Interviewer: A phenylalanine on one of the target's helices lies in the middle of this site, with acidic residues close by. The protein is methylated-DNA--protein-cysteine methyltransferase from Actinomycetes, and the binder is a 63-residue minibinder.

Target sequence: MNVEPSSPEETSPQPDSSSSQPTFRHGVHTTPLGKIYLATNGSALTGAWFEAQTHFGSESELGERVTVSSEPVLQQAARELDEYFDGDRRVFDVPLAPSGTDFQLAVWNALKDIPFGFTTTYGEISKIVGPHAPAQAVGQAVGRNRCIIFLPCHRVVAADGKLSGYSAGLDRKRFLLDFEAPASDADEGTLF

Starting binder: MSSSSRRNFERNKRIMRRLYRKLKREGKYSNREIVRILLKEFKKLPYNDPEMFLEIYKRVFYP

Predicted complex (target, then binder):
């Protein structure tokens, strides 16, 4: 007797377990340096990425596309970015909740403490994060920053002062550092 | 890029370079202030997309 290989398939409505994650959504905001994708879980900013940067957010990190004005967190993040690029803001108040490994989170928390107009090195971050954290591993975690600009990874440079890398491109890193540079640099008497 | 995009780029670059050199000659602006003025004035130009700004900025500030 032959087996008839026909199976009417009915689509099951719900797979299990996928609903255990927060609902993510994202909007796009235009900055002077390009479009930034802003992601939220509804209560905090969970991601910020320049369009086409390396280590860009996954589909699950982005969630559904929405308008920035429809989400209070995205609206706050976008407003604070506008104020930053207008020169009116140096500290971000929007709550951040990036996801990552314990090591990544430790590195990203150290980034928060680098003030506007200052830089530090990968080696200094390594000391903060813990004994025996190699600067190379710190650099990898810095490059995987989920919240560009809000977590100021552009303020981390090599020990010799070289920019080294930036997931949004060295042109943006150079601009951001110039934009933030204090007036009291070695050129005070030269430029005036 | 198209010929009109090239003309827009070259025009905007000339405007930004002239502004940069003017601000440097006046000698009363920090680098941060110059960078902010360049950004603000670029936003007023026609054809002011951010990728063009970054390329112009690089060529003007780091020739």
């Amino acid at each position: 007797m032959n087996v008839e290989p026909s199976s009417p398939e009915e689509t099951s409505p719900q797979p299990d377990s996928s609903s255990s994650q927060p609902t993510f959504r994202h909007g796009v905001h235009t900055t002077p340096l390009g479009k930034i994708y802003l992601a939220t879980n509804g209560s905090a900013l969970t991601g910020a990425w320049f369009e086409a940067q390396t280590h860009f957010g996954s589909e699950s990190e982005l969630g559904e596309r929405v308008t920035v004005s429809s989400e209070p967190v995205l609206q706050q993040a976008a407003r604070e970015l506008d104020e930053y690029f207008d020169g009116d803001r140096r500290v971000f108040d929007v709550p951040l909740a990036p996801s990552g490994t314990d090591f990544q989170l430790a590195v990203w928390n150290a980034l928060k403490d680098i003030p506007f107009g200052f830089t530090t090195t990968y080696g200094e971050i390594s000391k903060i994060v813990g004994p025996h954290a190699p600067a190379q591993a710190v650099g990898q975690a810095v490059g995987r920053n989920r919240c560009i600009i809000f977590l100021p990874c552009h303020r981390v440079v090599a020990a010799d002062g070289k920019l080294s890398g930036y997931s949004a491109g060295l042109d943006r890193k150079r601009f951001l550092l110039d934009f933030e540079a204090p007036a009291s640099d070695a050129d005070e008497g030269t430029l005036f | 890029m198209s010929s009109s995009s090239r003309r827009n780029f070259e025009r905007n670059k000339r405007i930004m370079r002239r502004l940069y050199r003017k601000l440097k000659r006046e000698g009363k602006y920090s680098n941060r202030e110059i960078v902010r003025i360049l950004l603000k004035e670029f936003k007023k130009l026609p054809y002011n997309d951010p990728e063009m700004f970054l390329e112009i900025y690089k060529r003007v500030f780091y020739p």

How does the binder sit?

Designer: Its second and third helices meet that phenylalanine, the target's F175, and the loops nearby. All structures and outcomes here are computed, and none is measured.

Interviewer: The first step changes the binder's Y to L at position 29 and Y to N at position 62. Is that predicted to strengthen or weaken binding?

Designer: To weaken it. Binder Y29 has no steady contact, but Y62 lies against target R174 and hydrogen-bonds to D178. Asparagine may be too short for that, though the variant has no reliable pose to show it.

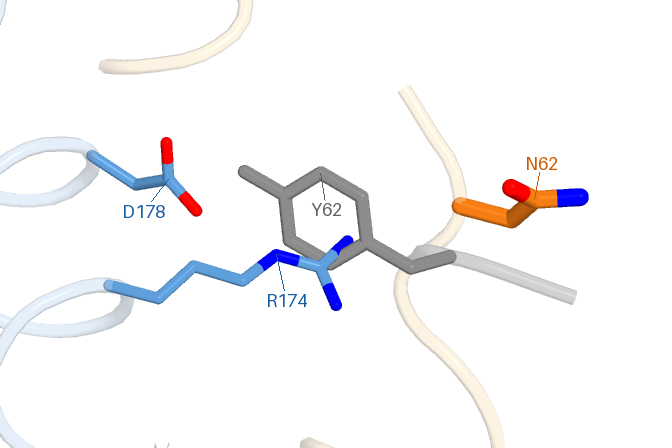
Y to N at position 62 near target R174 and D178, with the old side chain gray, the new one orange and target residues blue. In every panel, a dashed line is a polar contact in that particular model; the text counts only contacts that most of the models share.

Interviewer: What's the verdict on R to Y at position 32 with Y to W at position 57?

Designer: Unfavorable: weaker predicted binding. Binder R32 rests on target F179, E180 and A181, while Y57 meets F175 and hydrogen-bonds to D178. Tryptophan lacks tyrosine's hydroxyl, but the variant's placement is too uncertain to blame either substitution.

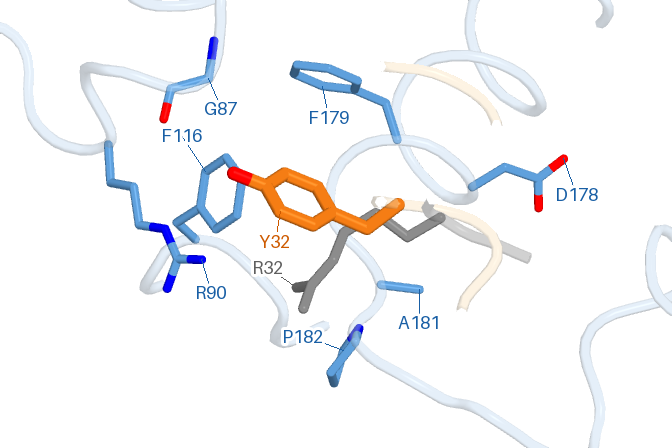
R to Y at position 32, near target R90, F179 and A181.

Interviewer: With K to F at position 28 and P to I at position 50, does the binder retain less affinity?

Designer: Yes, less is predicted. Binder K28 makes no lasting contact, whereas P50 nestles against target P32, L33 and G34. No dependable pose emerges, so the cause stays open.

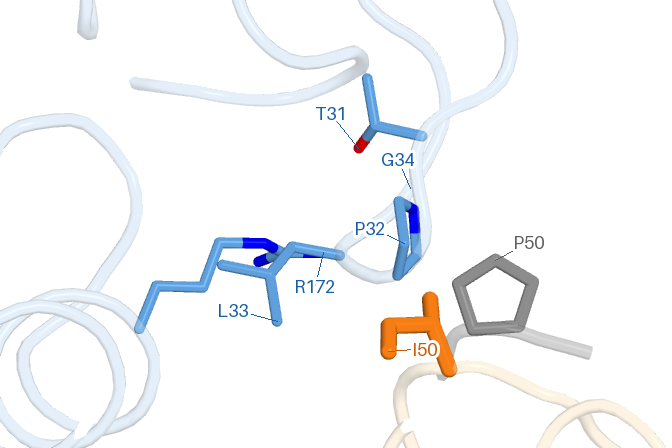
P to I at position 50, near target P32, L33 and G34.

Interviewer: Does V to A at position 35, with K to A at position 43, weaken or strengthen the association?

Designer: It greatly strengthens the modelled association, and this becomes the running best. Binder A35 keeps target F175 and D178 but leaves F179, and position 43 gives up its salt bridge to D86. Binder R36 now bonds to target D86's backbone and pairs with D88. Smaller side chains may let the second helix settle better, though neither substitution is isolated.

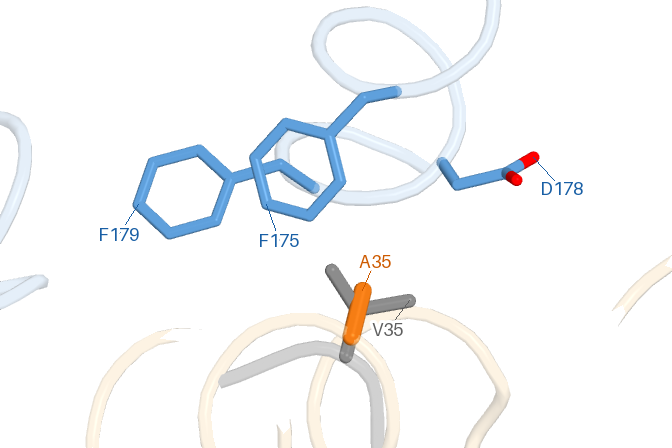
V to A at position 35, near target F175, D178 and F179.

Interviewer: Is A to K at position 35, with R to K at position 36, expected to increase affinity?

Designer: No, a large decrease is expected, with no trustworthy pose. Lysine may crowd the spot where alanine meets target F175, and at 36 it may not reproduce arginine's bonds to target D86 and D88.

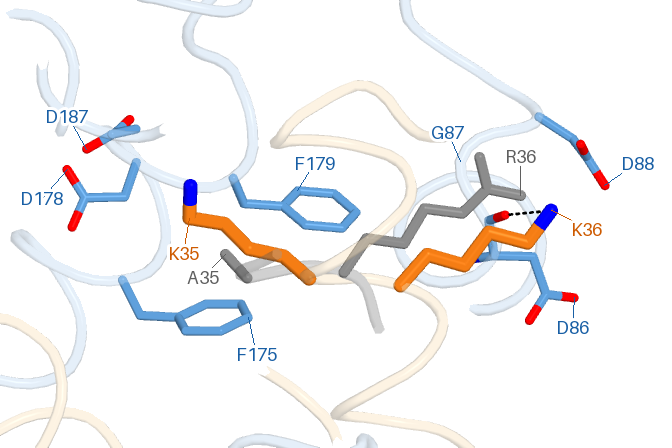
A to K at position 35 and R to K at position 36, near target D86, D88 and F175.

Interviewer: Is S to M at position 30, with F to V at position 53, predicted to strengthen or weaken binding?

Designer: To weaken it sharply. Binder S30 touches target A183, and F53 spans L33 and F175. Valine could leave a hydrophobic gap, but the variant cannot be placed reliably.

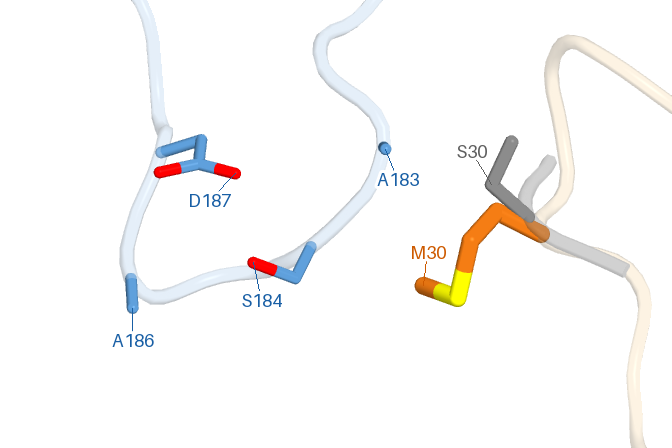
S to M at position 30, near target A183 and S184.

Interviewer: And the verdict on Y to H at position 57 with Y to D at position 62?

Designer: Very unfavorable: much weaker predicted binding. Binder H57 still meets target F175 and bonds to D178, but D62 loses the tyrosine's hold on R174 and D178. An acid probably sits poorly near D178, and histidine offers less hydrophobic surface.

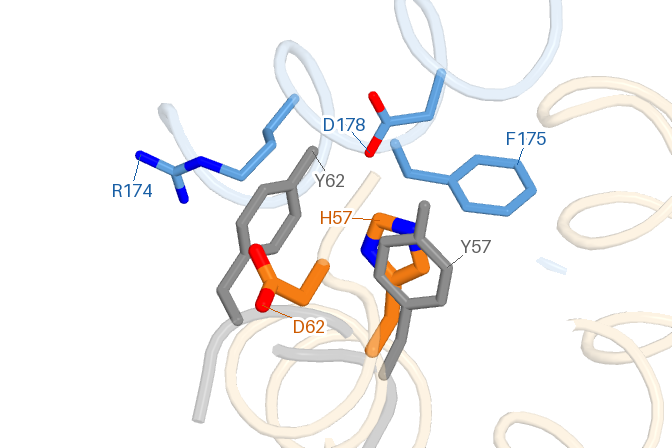
Y to H at position 57 and Y to D at position 62, near target R174, F175 and D178.

Interviewer: Does S to K at position 4, with F to L at position 61, leave less affinity than the running best?

Designer: No, it is predicted to hold more, and both carry forward. Position 4 stays out of steady contact, and 61 only grazes target D178 either way. Binder A35 picks up target F179, but the contacts explain little.

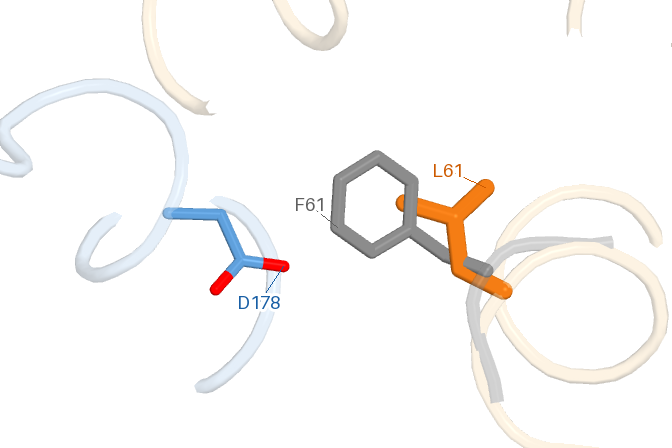
F to L at position 61, near target D178.

Interviewer: Does R to E at position 32, with Y to I at position 57, weaken or strengthen the association?

Designer: It weakens it greatly in the model, leaving no credible pose. Glutamate cannot donate binder R32's hydrogen bonds to the backbone of target E180 and A181, and isoleucine cannot bond to D178. Either loss might matter.

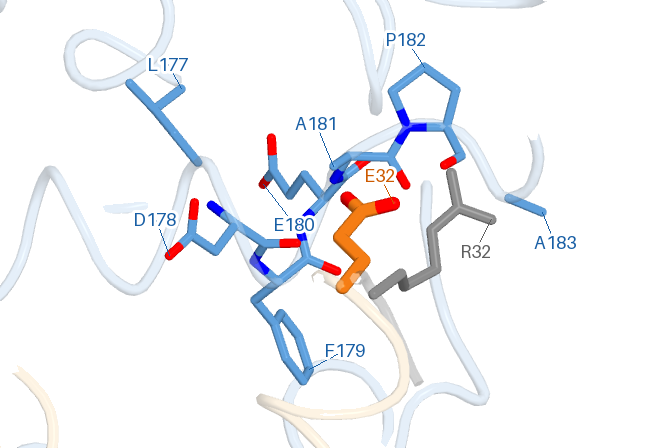
R to E at position 32, with the variant laid onto the earlier pose, near target F179, E180 and A181.

Interviewer: Is R to Y at position 32, now with L to M at position 54, expected to increase affinity?

Designer: No, a steep fall is expected, and the pose is unresolved. Binder L54 lies against target D171 and R172. Both variants with tyrosine at 32 fare worse, which casts suspicion on it, though each has another substitution.

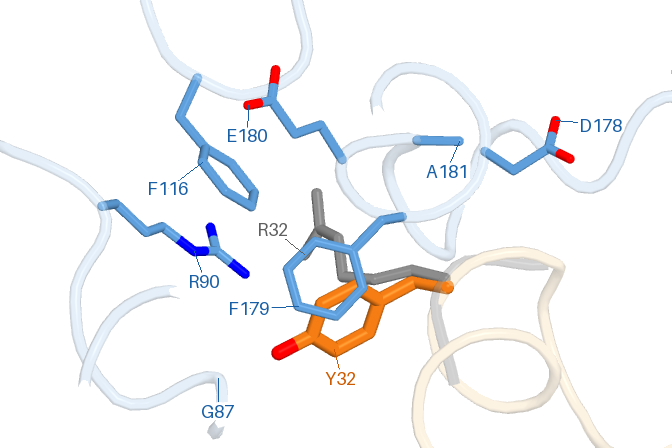
R to Y at position 32, near target F179, E180 and A181.

Interviewer: Is N to I at position 31, with D to N at position 49, predicted to strengthen or weaken binding?

Designer: To strengthen it, making this the running best. Binder N31 only brushes target D178, while isoleucine packs against it. Position 49 has no steady contact before or after, though shedding a negative charge might suit this acidic site.

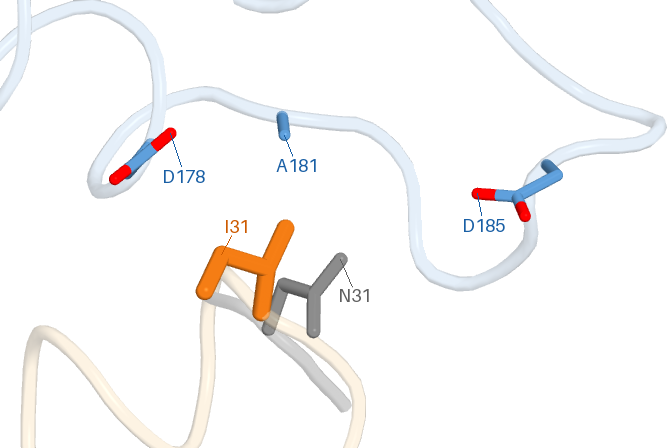
N to I at position 31, near target D178 and A181.

Interviewer: What's the verdict on R to D at position 36 with E to R at position 55?

Designer: Strongly unfavorable for predicted binding. Binder D36 loses arginine's contacts with target D86, G87 and F179. At 55, arginine removes a like-charge pairing with target D171 but forms nothing steady. The pose shifts and other contacts go, perhaps because aspartate is short and repelled by the acidic loop.

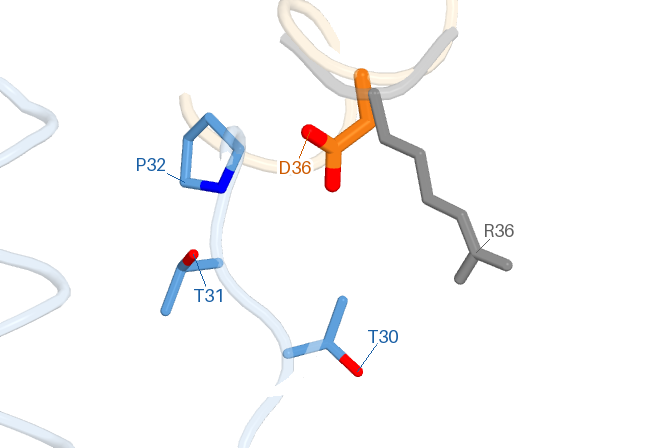
R to D at position 36, with the old binder laid onto the new pose, near target T30, T31 and P32.

Interviewer: With L to E at position 54 and K to R at position 58, does the binder retain less affinity?

Designer: Yes, far less is predicted. Binder R58 keeps the salt bridge to target D171, and E54 gains one to R172 but loses L33. The new charge pair may not repay the lost hydrophobic packing.

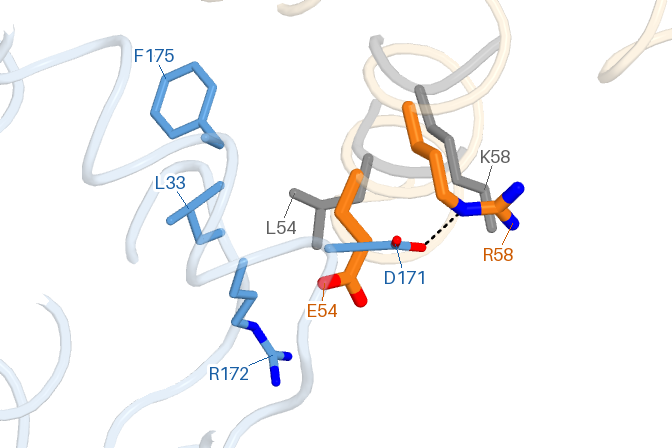
L to E at position 54 and K to R at position 58, near target L33, D171 and R172.

Interviewer: Does L to I at position 54, with Y to E at position 57, weaken or strengthen the association?

Designer: The computed association is much weaker, with no convincing pose. Glutamate would replace the ring on target F175 with an acid beside D178. Isoleucine's different branching might also fit target L33 less well.

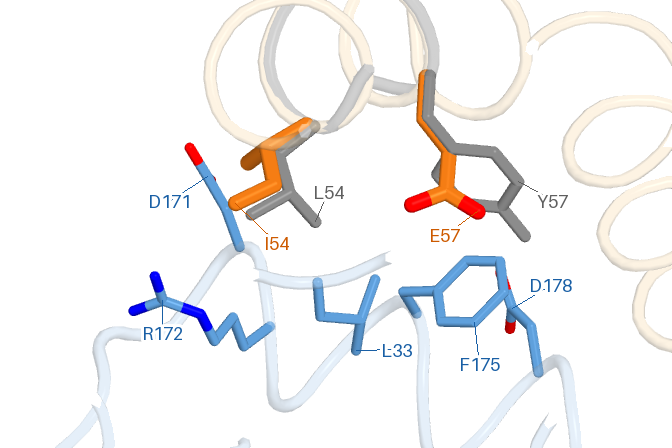
L to I at position 54 and Y to E at position 57, with the variant laid onto the earlier pose, near target L33, F175 and D178.

Interviewer: Is S to R at position 30, with F to L at position 53, expected to increase affinity?

Designer: No, a decrease is expected. Binder R30 adds target S184 and L39 gains F85, but L53 loses F175 and only skims P32 and L33. The lost aromatic packing plausibly outweighs those gains.

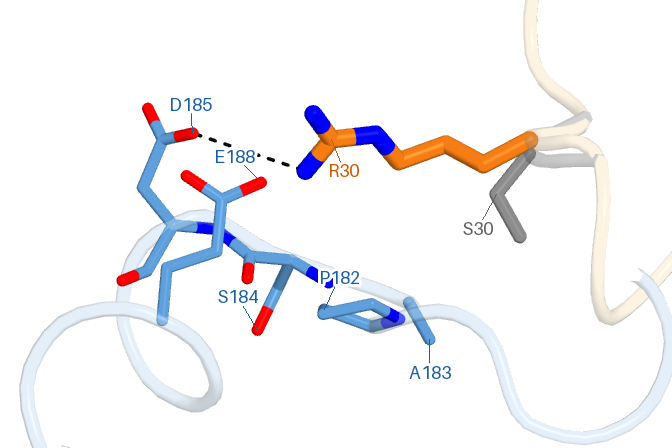
S to R at position 30, near target A183 and S184.

Interviewer: Is R to P at position 32, with L to Y at position 61, predicted to strengthen or weaken binding?

Designer: To weaken it greatly. The binder's proline still meets target F179, A181 and P182, but the hydrogen bonds to the target backbone disappear. Binder Y61, like leucine, hardly reaches target D178.

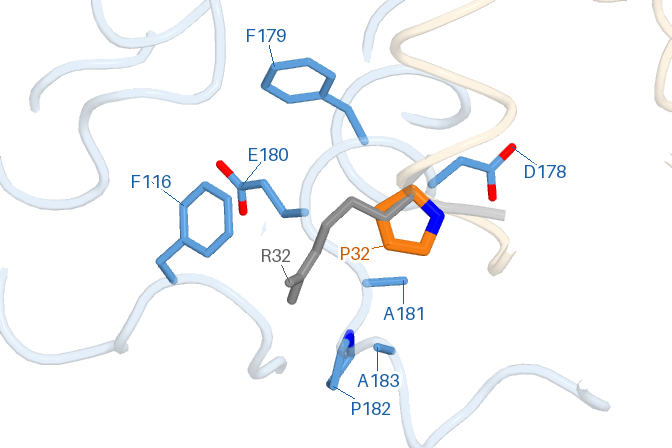
R to P at position 32, near target F179, A181 and P182.

Interviewer: What's the verdict on R to A at position 32 with P to W at position 50?

Designer: Indifferent: no real predicted change, so the running best stays. Binder A32 keeps target F179 and bonds backbone to backbone with D178, which proline, lacking an amide hydrogen, cannot do. Binder W50 trades target P32 for R172, and L54 gains F175. These may offset arginine's lost contacts.

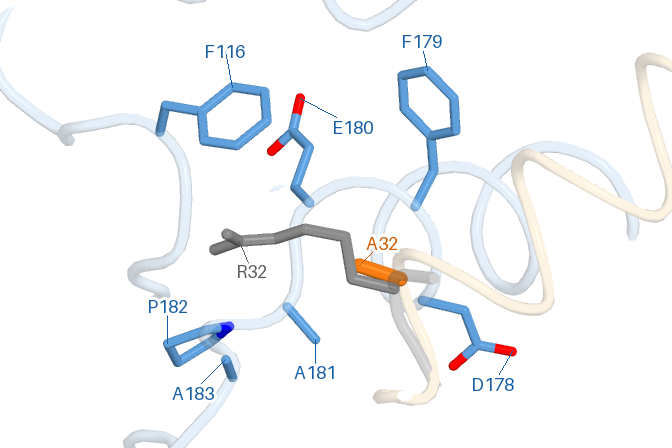
R to A at position 32, near target D178, F179 and A181.

Interviewer: With I to K at position 31 and P to A at position 50, does the binder retain less affinity?

Designer: No, about the same is predicted, and neither carries forward. Binder K31 touches target A181 and forms a salt bridge with D178, while A50 keeps only target L33. Gain and loss may cancel.

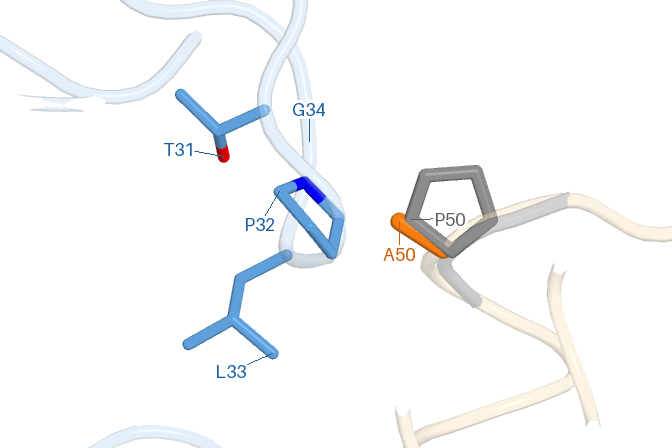
P to A at position 50, near target P32, L33 and G34.

Interviewer: Which design comes out best overall?

Designer: The one from step eleven, with a confidently modelled interface and far stronger predicted binding than the start. It carries K4, I31, A35, A43, N49 and L61.

Final binder: MSSKSRRNFERNKRIMRRLYRKLKREGKYSIREIARILLKEFAKLPYNNPEMFLEIYKRVLYP

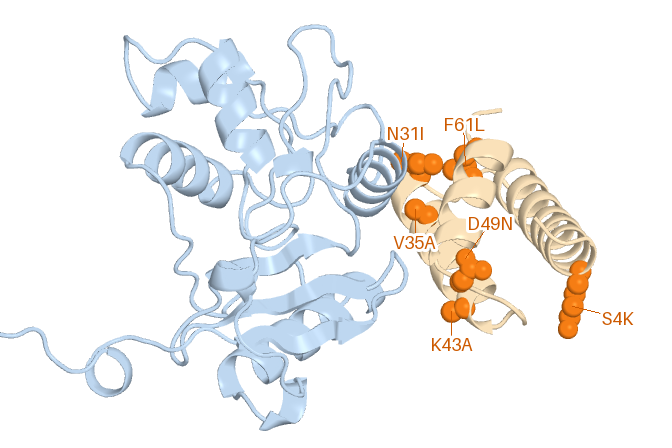
The final complex, with the target pale blue, the binder pale orange and side chains that differ from the start as orange spheres.

Interviewer: So what does this target want?

Designer: The predictions favor hydrophobic cover over target F175 and L33, from a small residue at binder position 35, leucines at 39 and 54, and phenylalanine at 53. Around that, they favor tyrosines at 57 and 62 bonding to target D178, arginine at 36 reaching D86's backbone, and a positive charge at 58 beside D171. Position 32 seems to suit a hydrogen-bond donor to the target backbone, while 31 and 50 allow some variety. They disfavor acids at 32, 36, 54, 57 and 62, lysine at 35, tyrosine or proline at 32, and smaller residues at 53. Since the substitutions all come in pairs, each preference is an inference.